# A nanobody against a helical face of a DUF86 protein

The surface covered by this nanobody was a largely helical patch on a DUF86 domain-containing protein from bacterial candidate phyla. Helical stretches and the loops between them presented tyrosine rings, aliphatic side chains and scattered polar groups. Every structure described here, and every gain or loss, is a computational estimate rather than a measurement.

Target sequence: MTSIDIIENKRSAIEKYLKILKTYKKYSQKIIKQNVTLKGAVERYLYLVIQSAIDLAEAVISFKNLRKPTEYRETFEILFEEHLIPNSLKEKLIKMTGFRNVVAHDYTKLDFAVVYNVLKNRLVDIQQFSVAIKKQFKL

Starting nanobody: EVQLVESGGGLVQPGGSLTLSCAASGFTFSNSIMAWYRQAPGKKRELVAYIDKDDFTYYMKSVKGRFTISRDNAKNSVYLQMNSLRAEDTAVYYCAAVLLATGDQYWGQGTLVTVSS

Predicted complex (target, then binder):
Amino acid sequence: MTSIDIIENKRSAIEKYLKILKTYKKYSQKIIKQNVTLKGAVERYLYLVIQSAIDLAEAVISFKNLRKPTEYRETFEILFEEHLIPNSLKEKLIKMTGFRNVVAHDYTKLDFAVVYNVLKNRLVDIQQFSVAIKKQFKL
Amino acid sequence: EVQLVESGGGLVQPGGSLTLSCAASGFTFSNSIMAWYRQAPGKKRELVAYIDKDDFTYYMKSVKGRFTISRDNAKNSVYLQMNSLRAEDTAVYYCAAVLLATGDQYWGQGTLVTVSS
Repeated sequence: MTSIDIIENKRSAIEKYLKILKTYKKYSQKIIKQNVTLKGAVERYLYLVIQSAIDLAEAVISFKNLRKPTEYRETFEILFEEHLIPNSLKEKLIKMTGFRNVVAHDYTKLDFAVVYNVLKNRLVDIQQFSVAIKKQFKL
Repeated sequence: EVQLVESGGGLVQPGGSLTLSCAASGFTFSNSIMAWYRQAPGKKRELVAYIDKDDFTYYMKSVKGRFTISRDNAKNSVYLQMNSLRAEDTAVYYCAAVLLATGDQYWGQGTLVTVSS
């Protein structure tokens, strides 16, 4: 059984990476795309924050002794089935697992417009997940 | 004026070690990503390693485990410790800075590292 401290540690990692990513949101797409170092930093923190969300979902699944996921997207499906997140948030987080997989395994297929859109517009979905878990466990 | 001055390059035998240094001035060093790039003759400049303001690091695959990047914000300096050097590491090494206030990138003049018997 996963302790409540493990859940808070995973949630704290999400908050840390979101805070770091906020410092990068001010740049235009062109500035980030043109600078290999800056682009790499942005892509890595996006990977890390999404991975931390998956890790949080897995910690919740373990803590509540729920059915075992077979892939990352299923972690969020299980949380929806258990009424821990709404369907709209589940769908958004599942898309993020797809993005994370491309970043982890195949940079050459990743359209930078997609990376930039996640940075500018989709971090709120991960923040909403963090808040939802915080409420569920009274953290 | 942003200035990046590399030092520590030279001739070294395979298996040897070198420490590269980069002294920085003209910007808020602690609010930057510092990087080392290299360019071998006839090849594209490639990112070797970087360290950001929160001390997260990246290494290219061929140097991971052999090279270590570090920063000293008090000395406005970034370092590259290069161990177990190979002939393939022969290149001009460039210090680079990304100023997080603007996103602009600046380059040093480069320092030559030659790994040869």

Residues are numbered sequentially along each chain, without an antibody numbering scheme, and all substitutions were in the binder.

In the starting model, the binder's CDR2 loop placed Y50 against target T37 and A41, D52 against target Y45, D54 against target I20, and F56 against target Y17, R44 and Y45. In CDR3, L100 rested on target Y24 while its backbone hydrogen-bonded to target K26 and Y27, and Q105 bonded to target N35. Binder I33 in CDR1, V98 in CDR3 and framework Y37 gathered around target T37, and framework L47 met target V36.

## 1. Positions 53 and 102

The first mutant combined K to R at position 53 in CDR2 with T to N at position 102 in CDR3, and it ranked higher than the starting design. K53 had lacked a stable partner, whereas R53 hydrogen-bonded to target T23. Position 102 only grazed target Y27 and I31 either way. Arginine's long reach and multiple donor groups offer the likelier explanation, although the substitutions were not tested separately. Both were kept, making this mutant the current lead.

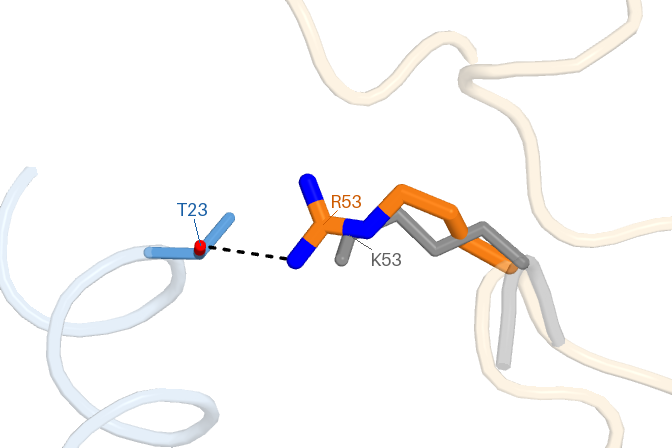
K to R at position 53 is shown beside target T23, with the old side chain gray, the new one orange and target residues blue. Here and below, any dashes link polar atoms that lie close in one sampled model; some don't hold up in repeat predictions, and the text doesn't count them.

## 2. Positions 100 and 102

With L to W at position 100 and N to S at position 102, both in CDR3, the mutant ranked far lower than the current lead. No reliable binding pose emerged, so there were no new contacts to inspect. L100 had combined packing against target Y24 with backbone hydrogen bonds, while N102 was peripheral. A bulky indole may have been unable to fit without displacing that backbone.

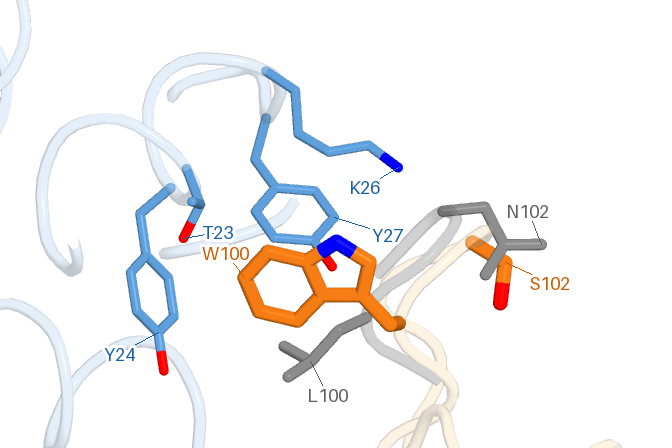
L to W at position 100 and N to S at position 102 appear with target T23, Y24, K26 and Y27.

## 3. Positions 52, 56, 102 and 103

This mutant carried D to N at position 52 and F to L at position 56 in CDR2, plus N to G at position 102 and G to S at position 103 in CDR3. It greatly underperformed the current lead in silico and could not be placed confidently. In the lead, D52 formed a salt bridge with target R44, which neutral asparagine cannot do. Moving a glycine could also have altered CDR3's shape near target Y27, but the cause remained unresolved.

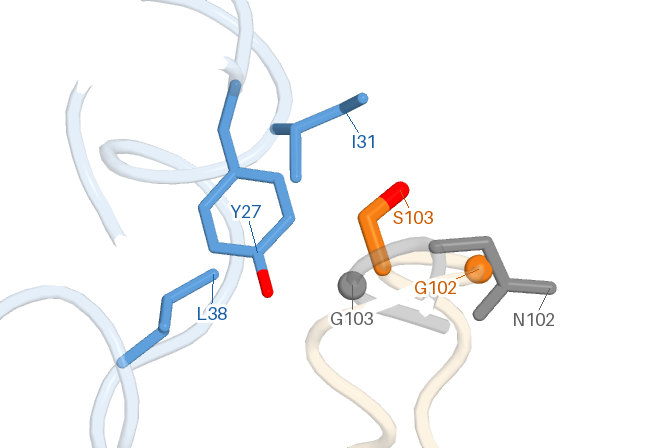
G to S at position 103 and N to G at position 102 are overlaid on the earlier design's pose, near target Y27, I31 and L38.

## 4. Positions 52, 53, 56 and 100

Next came D to N at position 52, R to N at position 53, F to Y at position 56 and L to I at position 100. The mutant ranked far lower, with no dependable pose. Each substitution altered a contacting residue, putting at risk the salt bridge to target R44, the hydrogen bond to target T23, and packing against target Y17, Y45 and Y24. None could be blamed alone.

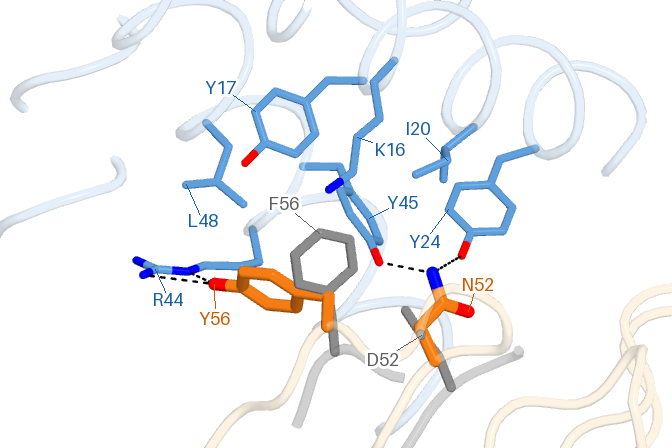
F to Y at position 56 and D to N at position 52 are drawn among target residues including Y17, R44 and Y45.

## 5. Positions 52, 57, 101 and 104

D to L at position 52 and T to D at position 57 in CDR2 accompanied A to V at position 101 and D to L at position 104 in CDR3. This mutant outperformed the current lead in silico and replaced it.

L52 gave up aspartate's salt bridge to target R44 and hydrogen bond to target Y45, nestling against target A41 and Y45 instead. Binder D54 took over hydrogen bonding to that tyrosine, while R53 lost its bond to target T23. The other substituted residues made little or no contact. A methyl group and an aromatic ring are natural neighbours for leucine, so nonpolar packing plausibly outweighed the lost polar contacts.

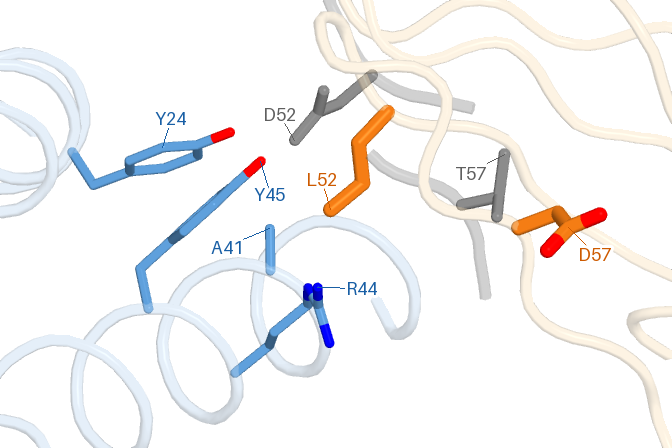
D to L at position 52 and T to D at position 57 are shown with target Y24, A41, R44 and Y45.

## 6. Positions 53, 56 and 98

Combining R to K at position 53, F to T at position 56 and V to W at position 98 gave a mutant that ranked far lower. Its placement on the target was uncertain. In the current lead, F56 lay against target R44, and V98 in CDR3 against target L38. Threonine offers much less packing surface than phenylalanine, and tryptophan may have overcrowded a space suited to valine.

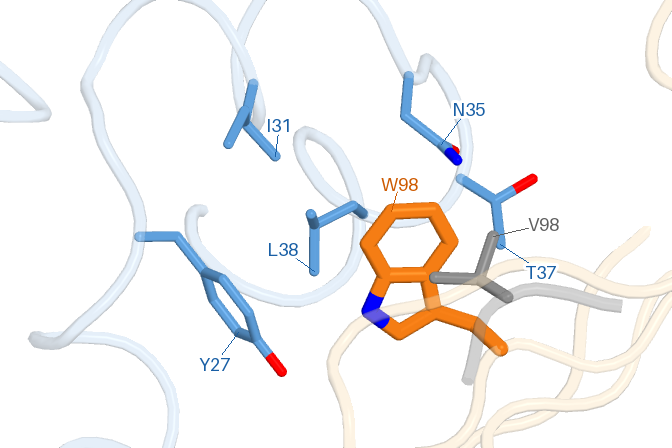
V to W at position 98 appears with target Y27, I31, N35, T37 and L38.

## 7. Positions 53, 99 and 103

R to A at position 53 came with two CDR3 substitutions, L to S at position 99 and G to R at position 103. The mutant ranked lower. R103 gained packing against target K26 and Y27 and a hydrogen bond to the K26 backbone, but binder L100 lost its backbone bond to target Y27. A53 had no lasting contact, and position 99 remained marginal. The new contacts may have come at the expense of an established one.

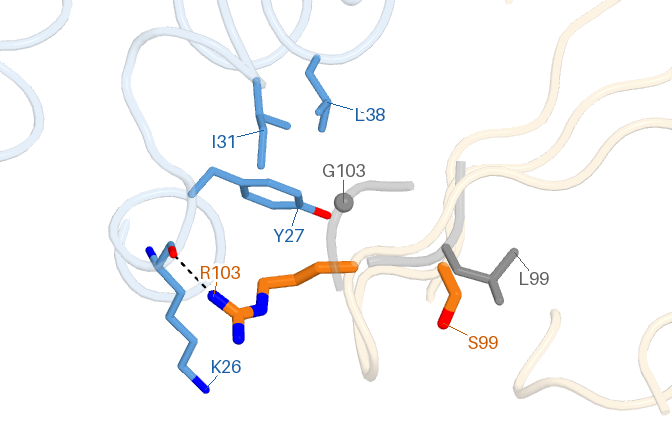
G to R at position 103 and L to S at position 99 are shown near target K26, Y27, I31 and L38.

## 8. Positions 50 and 52

The CDR2 pair Y to N at position 50 and L to W at position 52 underperformed heavily in silico, yielding no trustworthy pose. Y50 had covered target T37, and L52 had fitted against target A41 and Y45. Asparagine probably removed useful packing surface, while tryptophan may have demanded more room than was available.

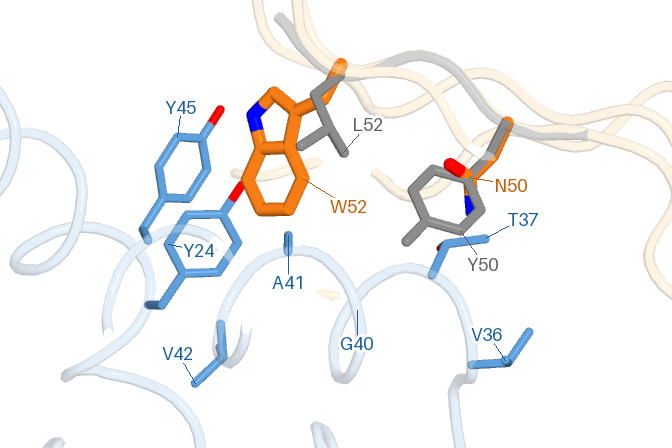
L to W at position 52 and Y to N at position 50 are overlaid on the earlier design's pose, with target residues including T37, A41 and Y45.

## 9. Positions 31, 56 and 101

This mutant altered every CDR, with N to S at position 31, F to L at position 56 and V to K at position 101. It ranked higher and became the current lead.

The substituted residues' own contacts did not explain the gain. Binder S31 had no stable partner, L56 only brushed target R44, Y45 and L48, and K101 skimmed target K26 and Y27. Elsewhere, however, R53 gained hydrogen bonds to target T23 and Y24, and L100 added packing against target T23. The loops may have settled into a better fit. Leucine at position 56 had also appeared in mutant 3, showing why a group's outcome cannot be assigned to each member.

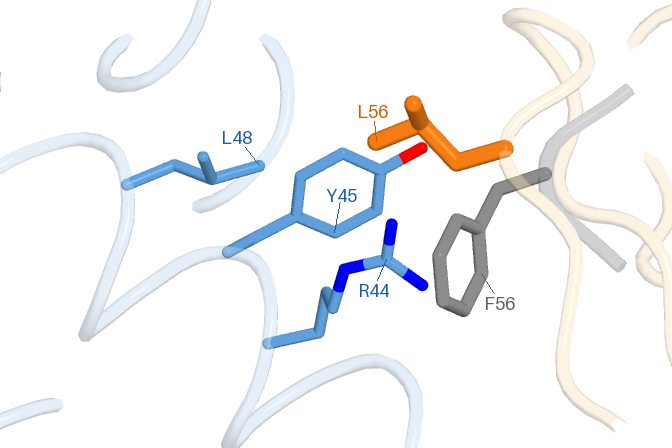
F to L at position 56 is drawn beside target R44, Y45 and L48.

## 10. Positions 33, 53, 99 and 102

I to L at position 33, R to P at position 53, L to I at position 99 and N to R at position 102 together ranked far lower than the current lead. L33 extended its packing to target A41, and L52 reached target R44. However, P53 lost arginine's packing against target I20 and its bonds to target T23 and Y24, and L100 no longer packed against T23. Positions 99 and 102 offered little contact. Proline cannot donate hydrogen bonds and constrains the backbone, making it a reasonable suspect.

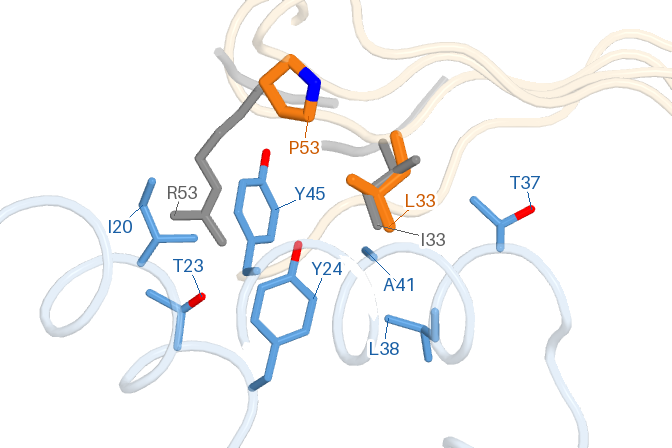
I to L at position 33 and R to P at position 53 appear with target residues including I20, T23, Y24, T37 and A41.

## 11. Positions 56, 100 and 105

The mutant with L to D at position 56, L to F at position 100 and Q to H at position 105 strongly underperformed in silico. No convincing pose was found. Phenylalanine's rigid ring may have fitted poorly where L100 met target T23 and Y24, and histidine may not have reproduced Q105's bond to target N35. Aspartate also introduced charge where L56 had made only light contact.

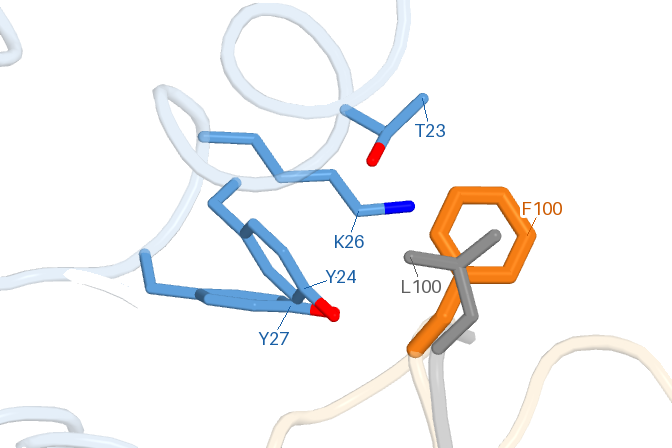
L to F at position 100 is overlaid on the earlier design's pose, beside target T23, Y24, K26 and Y27.

## 12. Positions 50 and 102

After Y to Q at position 50 and N to P at position 102, the design ranked far lower and lacked a reliable pose. Y50 had lain against target T37 and G40, where glycine's missing side chain lets a flat ring approach the helix. As in mutant 8, an amide may have been a poor replacement for that ring, although proline could also have distorted CDR3.

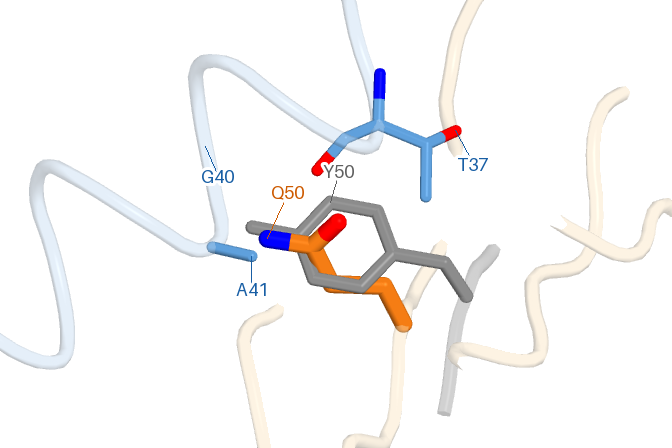
Y to Q at position 50 is shown with target T37, G40 and A41.

## 13. Positions 31, 52, 53 and 56

Here the substitutions were S to N at position 31, L to D at position 52, R to K at position 53 and L to I at position 56. The mutant ranked far lower, and its pose was unresolved. The first three restored starting residues, removing both the leucine against target A41 and Y45 and the arginine bonded to target T23 and Y24. Residues tolerated at the start may have been less suitable in a CDR2 now containing I56 and D57.

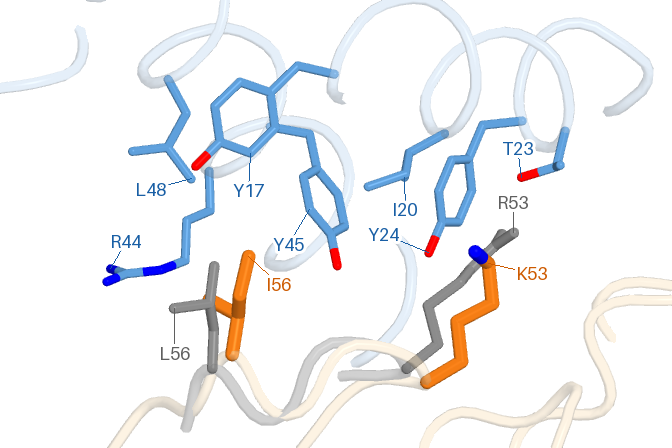
L to I at position 56 and R to K at position 53 appear among target residues including T23, Y24, R44 and Y45.

## 14. Positions 53, 99 and 100

A mutant bearing R to S at position 53, L to P at position 99 and L to P at position 100 underperformed the current lead in silico. S53 only grazed target Y45, and position 99 stayed peripheral. P100 kept a backbone bond to target Y27 but lost the bond to K26 and the packing against T23 and Y24. Proline lacks both a backbone NH and leucine's reach, which could account for those losses. New packing of binder I33 against target Y24 apparently did not compensate.

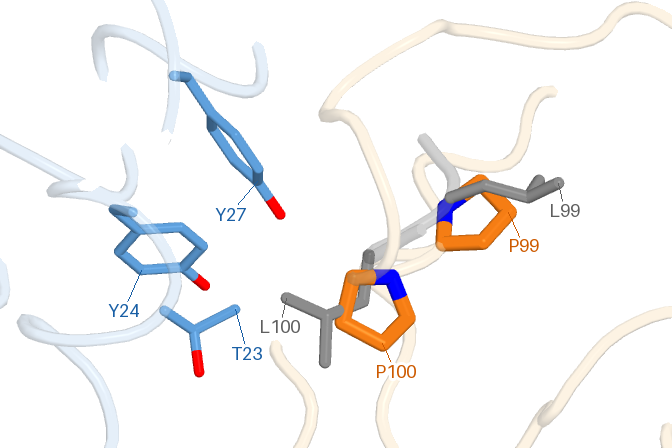
L to P at position 100 and L to P at position 99 are drawn with target T23, Y24 and Y27.

## 15. Positions 52, 53 and 100

With L to Y at position 52, R to K at position 53 and L to I at position 100, the mutant ranked far lower. It could not be positioned with confidence. Tyrosine added bulk where L52 had met target A41 and Y45, and lysine endangered arginine's hydrogen bonds. Isoleucine branches closer to the backbone than leucine, so it may have fitted poorly against target T23 and Y24 despite its equal size.

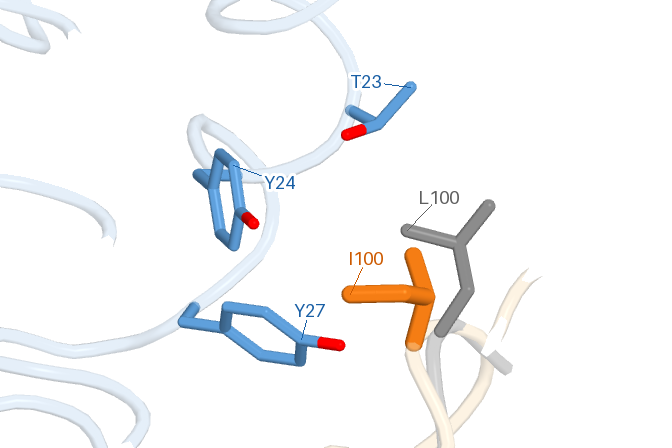
L to I at position 100 is shown beside target T23, Y24 and Y27.

## 16. Positions 53 and 101

R to K at position 53 together with K to I at position 101 ranked lower than the current lead. Position 101 kept its faint contact with target K26 and Y27. K53, however, lost arginine's contacts with target I20, T23 and Y24 and merely brushed target Y45. Binder L100 stopped packing against target Y24, which binder I33 now met. Since lysine preserved the charge, arginine's shape and hydrogen-bonding geometry were probably what mattered.

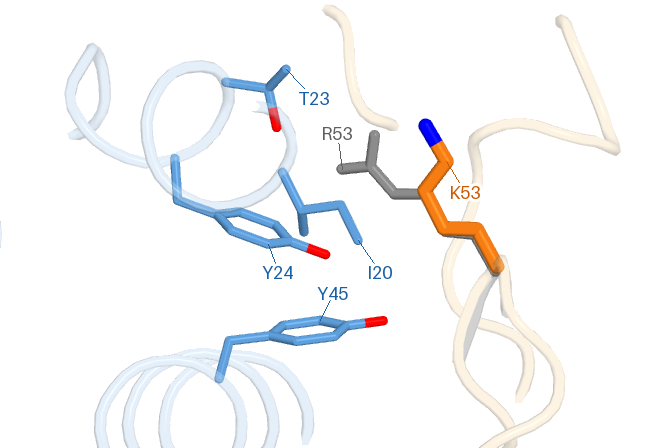
R to K at position 53 appears with target I20, T23, Y24 and Y45.

## The resulting design and the target's preferences

Mutant 9 was the best design overall, ranking far higher than the start with a confidently predicted interface. It accumulated the changes from mutants 1, 5 and 9, differing from the starting nanobody at S31, L52, R53, L56, D57, K101, N102 and L104.

Final sequence: EVQLVESGGGLVQPGGSLTLSCAASGFTFSSSIMAWYRQAPGKKRELVAYILRDDLDYYMKSVKGRFTISRDNAKNSVYLQMNSLRAEDTAVYYCAAVLLKNGLQYWGQGTLVTVSS

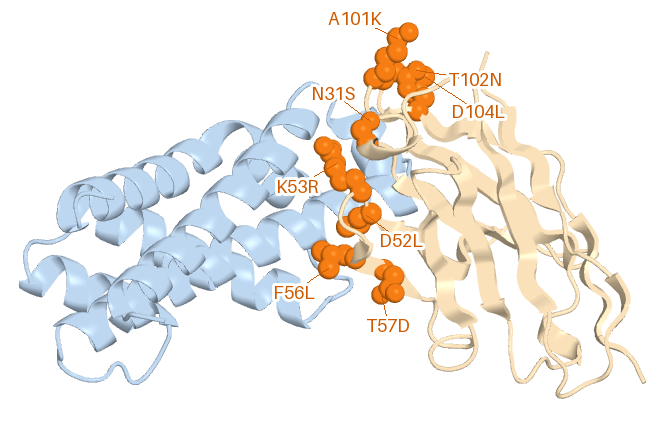
The whole final complex is shown with the target pale blue, the binder pale orange and side chains that differ from the start as orange spheres.

In CDR2, the predictions favored tyrosine at position 50 against target T37 and G40, leucine at 52 against target A41 and Y45, and arginine at 53 reaching target I20, T23 and Y24. In CDR3, they favored leucine at 100, packed against target T23 and Y24 with its backbone bonded to target K26 and Y27.

Nonpolar support came from binder I33 and V98 around target L38, and from framework Y37 and L47 against target V36. Hydrogen bonds linked binder D54 to target Y45, the binder's D57 backbone to target R44, and binder Q105 to target N35. Binder positions 31, 101, 102 and 104 made little direct contact.

The predictions disfavored mutants with amides at position 50, large aromatics at 52, 98 or 100, or any replacement of R53 or L100, even by lysine or isoleucine. Because substitutions always came in groups, these preferences remain inferences. Together they point toward moderately sized aliphatic side chains against the target's tyrosines, with well-placed hydrogen bonds alongside.